# Designing a minibinder against a bacterial DUF192 protein

Our target was a bacterial protein containing a DUF192 domain. The site was a patch made mostly of loops, rich in aromatic side chains and bordered by a helix. The binder was a helical miniprotein of 63 residues.

Target sequence: MVGTSGDYLVAFNRSRQREIAAKVLKAEDYQSRSQGLLGKGAMDPQEGLWIIPCPMIHTFFMKFAIDVLFLNRDLKVVRVMENLRPWRLSPWVFKAHSVLELAAGTVGGLTCVGDQIEIR

Starting binder: NREEKEKIVKEAIEILEKYNGEGVEYILEVTKNEDQRIKVVSMIIKDHPEYFPELYERLKKEQ

The two are predicted to dock like this:
């Protein structure tokens, strides 16, 4: 697991002026995602995993559900999947360039398709 | 090599079935053709080398 002490990113919904998650880690491959999430029994509400590039995700071997935002190259939301359960696949989202994985329930009316996201 | 990738995928499905047979049924239902199935299962192997240590190494050799 990551031993870093402060390199979290913040995901913010500019369209709605609301913070999505304050403990976002960037992952540049699927193995980094697996290491970050697989060993956990749950995802904390402020946690996020921004996977780039990523047009599709899966939840095989996971122990908890997640919310997923598919983002284009401009970080605009092109697809929302709420409560994606373990042992499932997302569709291939051809408009997506990256994915933001969030604790289940985080999206809950806060973020919609077309919203502009900022990850800083 | 396509033929080796097909073997790796078949063996991986056997391993996956031991963990969750319904998960395998889902994979077979949602993949429309063998090319999609190879892509999906290869992704799962690469993401979870701890469950596929032998297949992961074989897959790496196939690029």
């Amino acid at each position: 697991m990551v031993g870093t002490s402060g390199d979290y990113l913040v995901a913010f919904n500019r369209s709605r002026q609301r913070e999505i998650a304050a403990k976002v880690l960037k992952a540049e491959d699927y193995q980094s995602r697996s290491q970050g999430l697989l060993g956990k029994g749950a995802m904390d509400p402020q946690e996020g995993l921004w996977i780039i590039p990523c047009p599709m995700i899966h939840t095989f071997f996971m122990k908890f559900a997640i919310d997923v935002l598919f983002l284009n190259r401009d970080l605009k939301v092109v697809r929302v999947m709420e409560n994606l359960r373990p042992w499932r696949l997302s569709p291939w989202v051809f408009k997506a360039h990256s994915v933001l994985e969030l604790a289940a329930g985080t999206v809950g009316g806060l973020t919609c398709v077309g919203d502009q996201i900022e990850i800083r | 090599n396509r033929e080796e990738k097909e073997k790796i995928v078949k063996e991986a499905i056997e391993i996956l079935e031991k963990y969750n047979g319904e998960g395998v049924e889902y994979i077979l239902e949602v993949t429309k053709n063998e090319d999609q199935r190879i892509k999906v299962v290869s992704m799962i192997i690469k993401d979870h080398p701890e469950y596929f240590p032998e297949l992961y190494e074989r897959l790496k050799k196939e690029q």

All the structures and binding outcomes here came from computation, and none was measured.

In the starting model, the binder's first helix lay against target Phe61 and Trp87. Its second met Phe60, Arg88 and Leu89, while its third reached Tyr30, Ser34, Met56, His58 and Leu89. The loop after that gathered around Phe61. Each candidate added one or two binder mutations to the running best and was compared with it.

## Y51L

We begin with Y51L, which took computed binding down. Binder Tyr51, in the loop after the third helix, had rested on target Phe61. With leucine, the binder could not be placed confidently. Perhaps the shorter, branched side chain reached that ring less well.

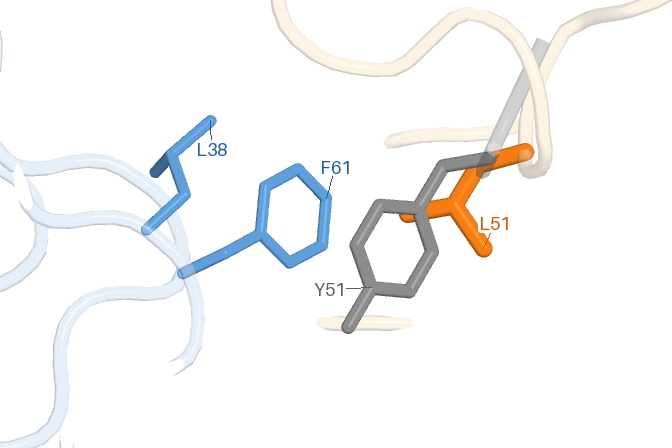
Y51L beside target Leu38 and Phe61, with the old side chain in gray, the new one in orange and target residues in blue. In every panel, a dashed line is a polar contact in that particular model; some don't hold up in repeat predictions, and the text doesn't count them.

## L16Y and V40F

With L16Y and V40F together, computed binding fell steeply. Binder Leu16, in the first helix, had touched target Phe61 and Trp87, and Val40, in the third, had touched Leu89. No reliable pose emerged. Either larger ring might have crowded the interface.

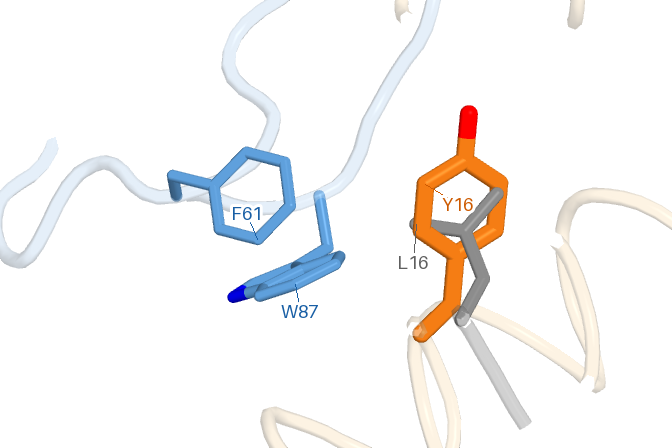
L16Y with target Phe61 and Trp87.

## V40W and D47I

Pairing V40W with D47I sent computed binding far down and left the pose uncertain. Tryptophan added bulk where binder Val40 had met target Leu89. Isoleucine replaced Asp47 of the third helix, which had packed against target Tyr30 and His58 and hydrogen-bonded to His58 and, through a backbone bond, Ser34. The two effects could not be separated.

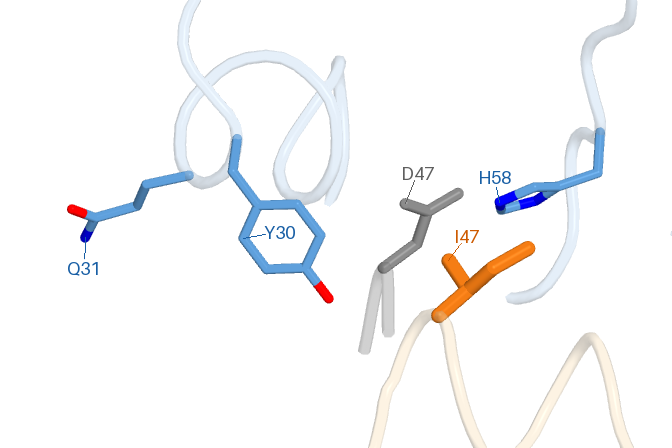
D47I among target Tyr30, Gln31 and His58.

## L16D

On its own, L16D brought a large drop in computed binding, with no dependable placement. Binder Leu16 had offered a nonpolar surface to target Phe61 and Trp87. Aspartate is short and costly to strip of water, so it probably suited those rings poorly.

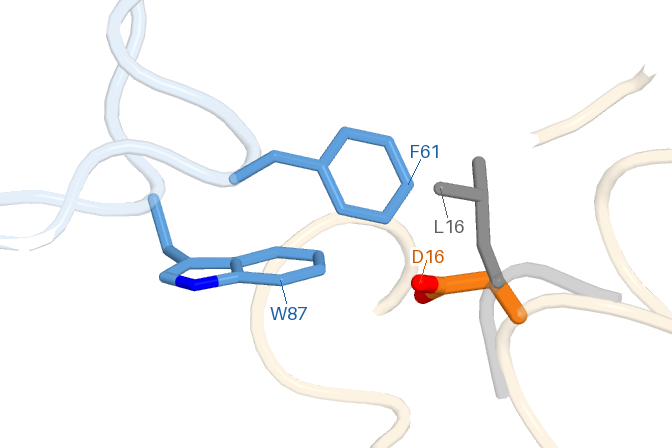
L16D, laid onto the earlier design's pose, with target Phe61 and Trp87.

## D47M

Computed binding went down sharply with D47M, and the model settled on no trustworthy pose. Methionine can pack, but it cannot reproduce the carboxylate's hydrogen bonding. This single mutation suggested that binder Asp47's polar link to target His58 mattered.

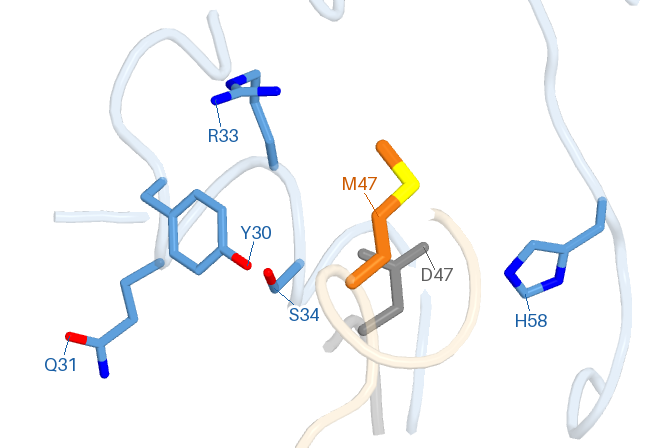
D47M near target Tyr30, Arg33, Ser34 and His58.

## D47I and F52L

The candidate carrying D47I and F52L lost heavily in computed binding. It gave up the binder carboxylate beside target His58, along with the ring of loop residue Phe52, which had leaned on target Phe61. Without a credible pose, neither loss could be singled out.

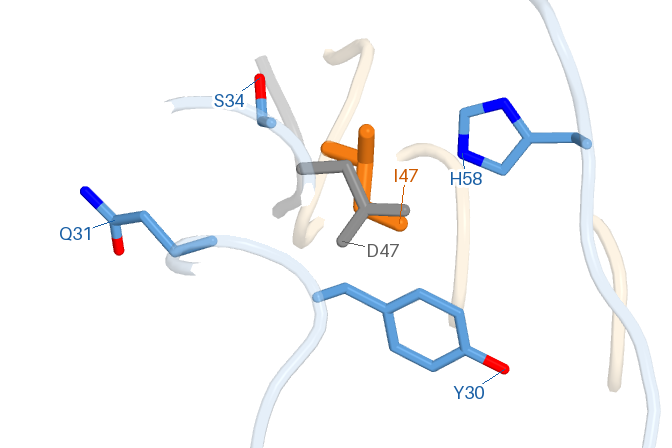
D47I, laid onto the earlier design's pose, near target Tyr30, Ser34 and His58.

## F52E

F52E drove computed binding a long way down. The aromatic pairing of binder Phe52 with target Phe61 was gone, and the complex became uncertain. A charged glutamate was probably a poor substitute in this hydrophobic cluster.

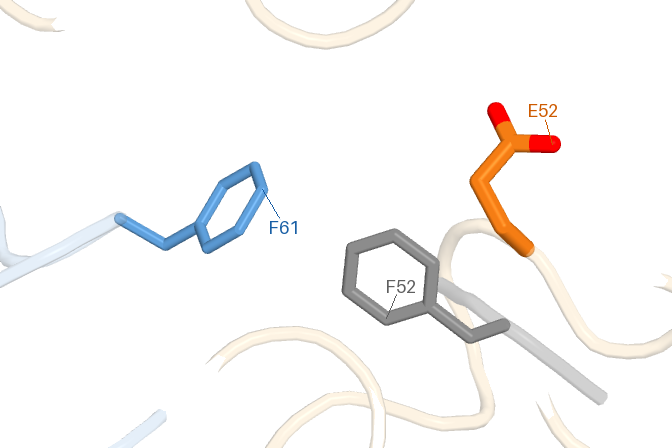
F52E beside target Phe61.

## N20V

After N20V, computed binding was much lower. Binder Asn20, in the loop following the first helix, had lain against target Trp87, but valine yielded no convincing pose. Valine branches close to the backbone and may have strained that turn, although the contacts could not show this.

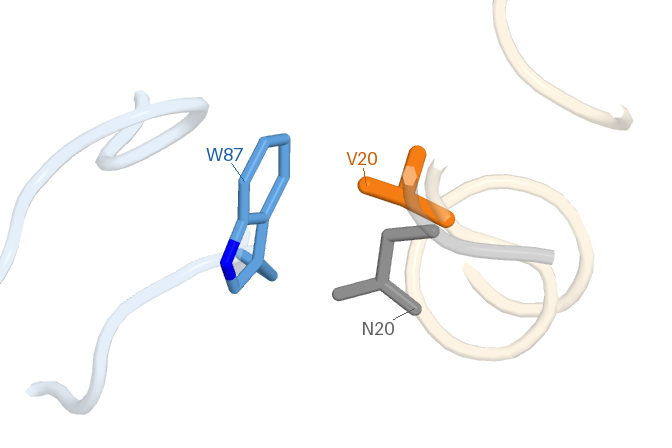
N20V beside target Trp87.

## N20S and Y51K

Combining N20S and Y51K moved computed binding up, and this candidate became the running best. Binder Ser20 still touched target Trp87, and Lys51 still touched Phe61, plausibly through its long hydrocarbon stem. Unchanged partners left the gain unexplained, and neither mutation could claim it alone.

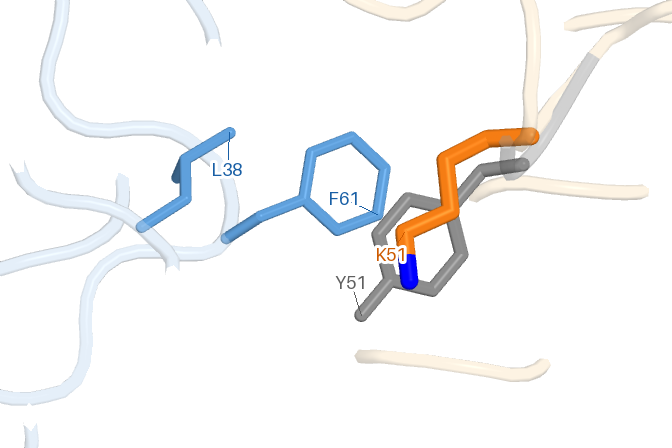
Y51K with target Leu38 and Phe61.

## L16E

On that new background, L16E took computed binding down. Binder Glu16 only grazed target Phe61 and Trp87, where leucine had packed against them. Elsewhere, binder Glu22 gained a salt bridge to target Arg88, which apparently did not make up for the lost nonpolar contact.

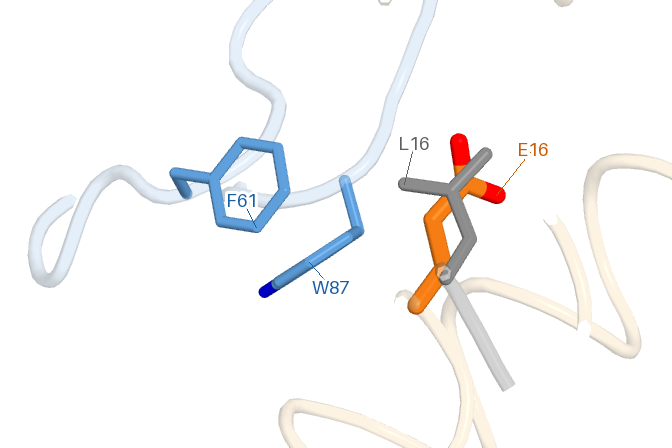
L16E with target Phe61 and Trp87.

## S20R

Computed binding went up with S20R, which was carried forward. Like serine, binder Arg20 contacted target Trp87, and arginine's flat, charged tip generally suits an indole ring.

The wider interface also shifted. Binder Leu16 picked up target Phe60, Gln36 reached Trp92, and Val40 met Met56, while Tyr26 lost its packing and hydrogen bond with Leu89. The gain may therefore have been spread across the site.

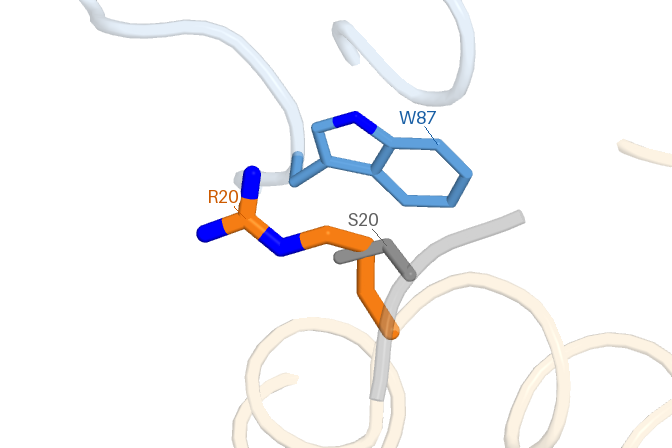
S20R beside target Trp87.

## R20W and M43R

R20W with M43R pushed computed binding far down. Binder Trp20 kept the contact with target Trp87. In the third helix, Met43 had been packing on target Tyr30 and His58. Arg43 instead lay against Met56 and hydrogen-bonded to its backbone, but came close to the positive charge of target Arg33.

Binder Asp47 also lost its bond to Ser34, although Tyr26 regained its Leu89 contacts and reached Phe60. Charge repulsion was a plausible cause, but a contribution from Trp20 could not be excluded.

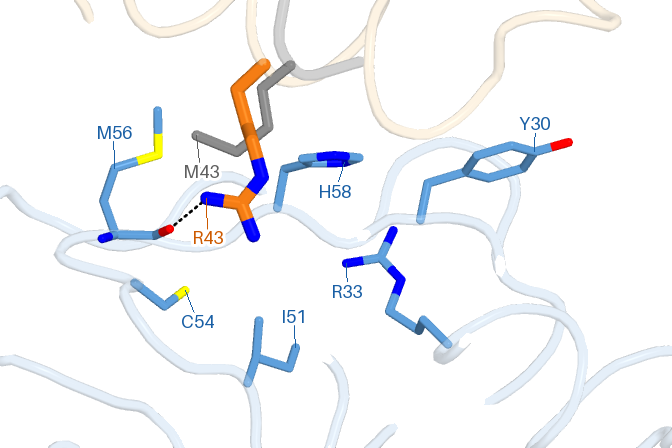
M43R among target Tyr30, Arg33, Met56 and His58.

## Y26E

Y26E raised computed binding and joined the running best. Binder Tyr26, in the second helix, had packed against target Arg88 and hydrogen-bonded to it. Glutamate packed against both Arg88 and Leu89, and hydrogen-bonded to the Leu89 backbone instead. Its negative charge may also have suited the nearby arginine, although no salt bridge appeared.

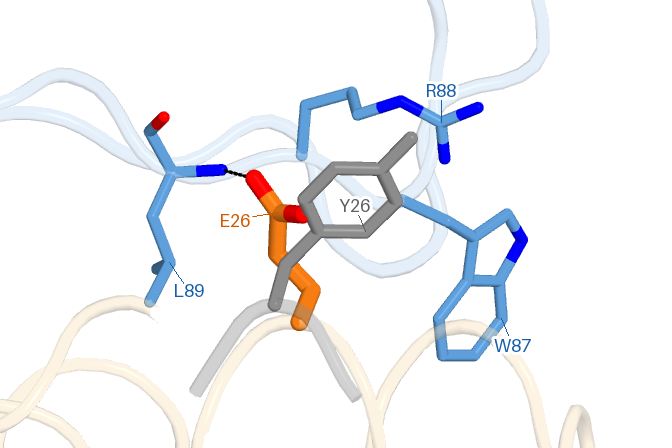
Y26E with target Trp87, Arg88 and Leu89.

## E26N and I44V

A large fall in computed binding followed E26N and I44V. Binder Asn26 retained the Arg88 contact and the hydrogen bond to target Leu89, but lost its packing on Leu89 and carried no charge. Val44, in the third helix, touched target His58 and Phe60 as isoleucine had. Both side chains were shorter, so either could have loosened the fit.

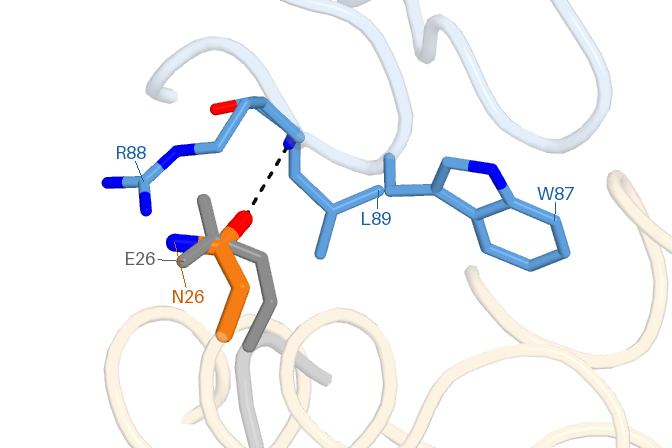
E26N with target Trp87, Arg88 and Leu89.

## Q36E

Q36E left computed binding about level, and the running best stayed as it was. At this position in the binder's third helix, glutamine and glutamate both rested on target Trp92. Their similar shapes probably mattered more than their difference in charge.

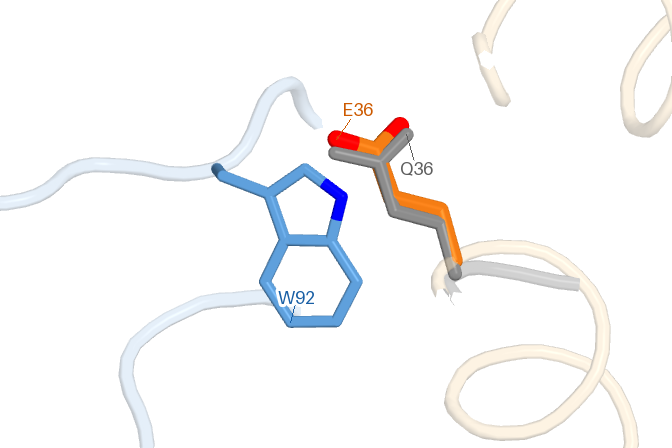
Q36E beside target Trp92.

## L16F

With L16F, computed binding went down. Binder Phe16 touched target Phe60 and Phe61, just as leucine had in the running best, so the contacts gave no clear reason. The larger, rigid ring may have fitted less comfortably.

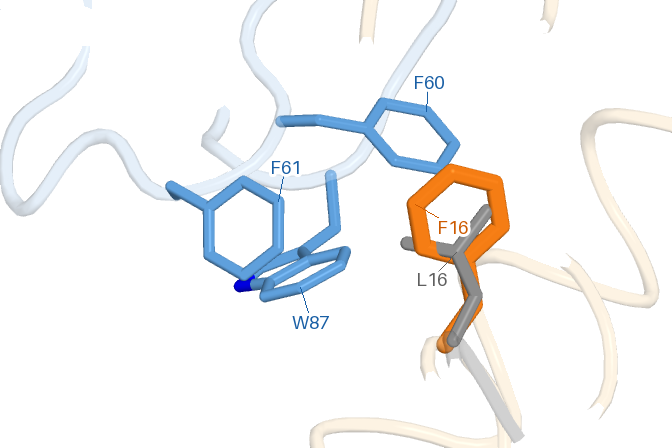
L16F with target Phe60, Phe61 and Trp87.

## What this target wants from a binder

The best design overall was the Y26E candidate, which differed from the start by N20R, Y26E and Y51K. Its computed binding was far higher than the starting binder's, and its interface was predicted confidently.

Final binder: NREEKEKIVKEAIEILEKYRGEGVEEILEVTKNEDQRIKVVSMIIKDHPEKFPELYERLKKEQ

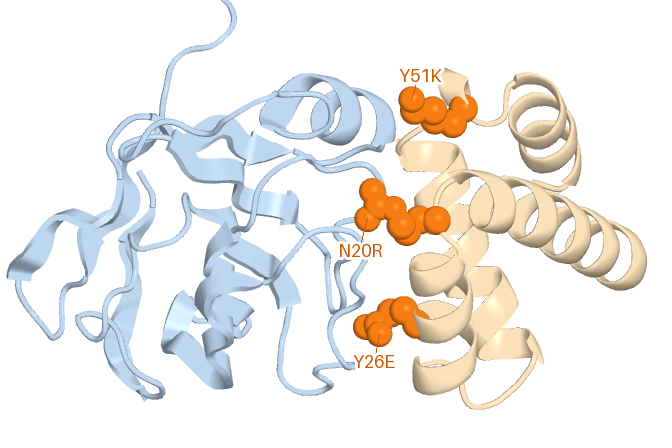
The whole final complex, with the target in pale blue, the binder in pale orange and side chains that differ from the start as orange spheres.

The predictions favored nonpolar cover for target Phe60 and Phe61, supplied by binder Leu16, Tyr19, Ile27, Ile44 and Phe52, with the stem of Lys51 alongside. Leucine beat every replacement tried at position 16. Binder Val40 sat against target Met56, Leu89 and Trp92, and bulky rings there fared badly, though they were tried only with other mutations.

Around that core, the predictions favored particular polar groups. Binder Arg20 lay on target Trp87, and Glu26 hydrogen-bonded to the Leu89 backbone beside Arg88. Binder His48 bonded to the backbone of target Phe60. Binder Asp47 bonded to target Ser34 and His58 and, in the final model, formed a salt bridge with Arg33. Position 36 accepted either glutamine or glutamate.

The models argued against acidic side chains at binder positions 16 and 52, a nonpolar one at 47, valine at 20 and leucine at 51. More tentatively, they favored keeping full-length side chains at 26 and 44, and keeping positive charge at 43 away from target Arg33.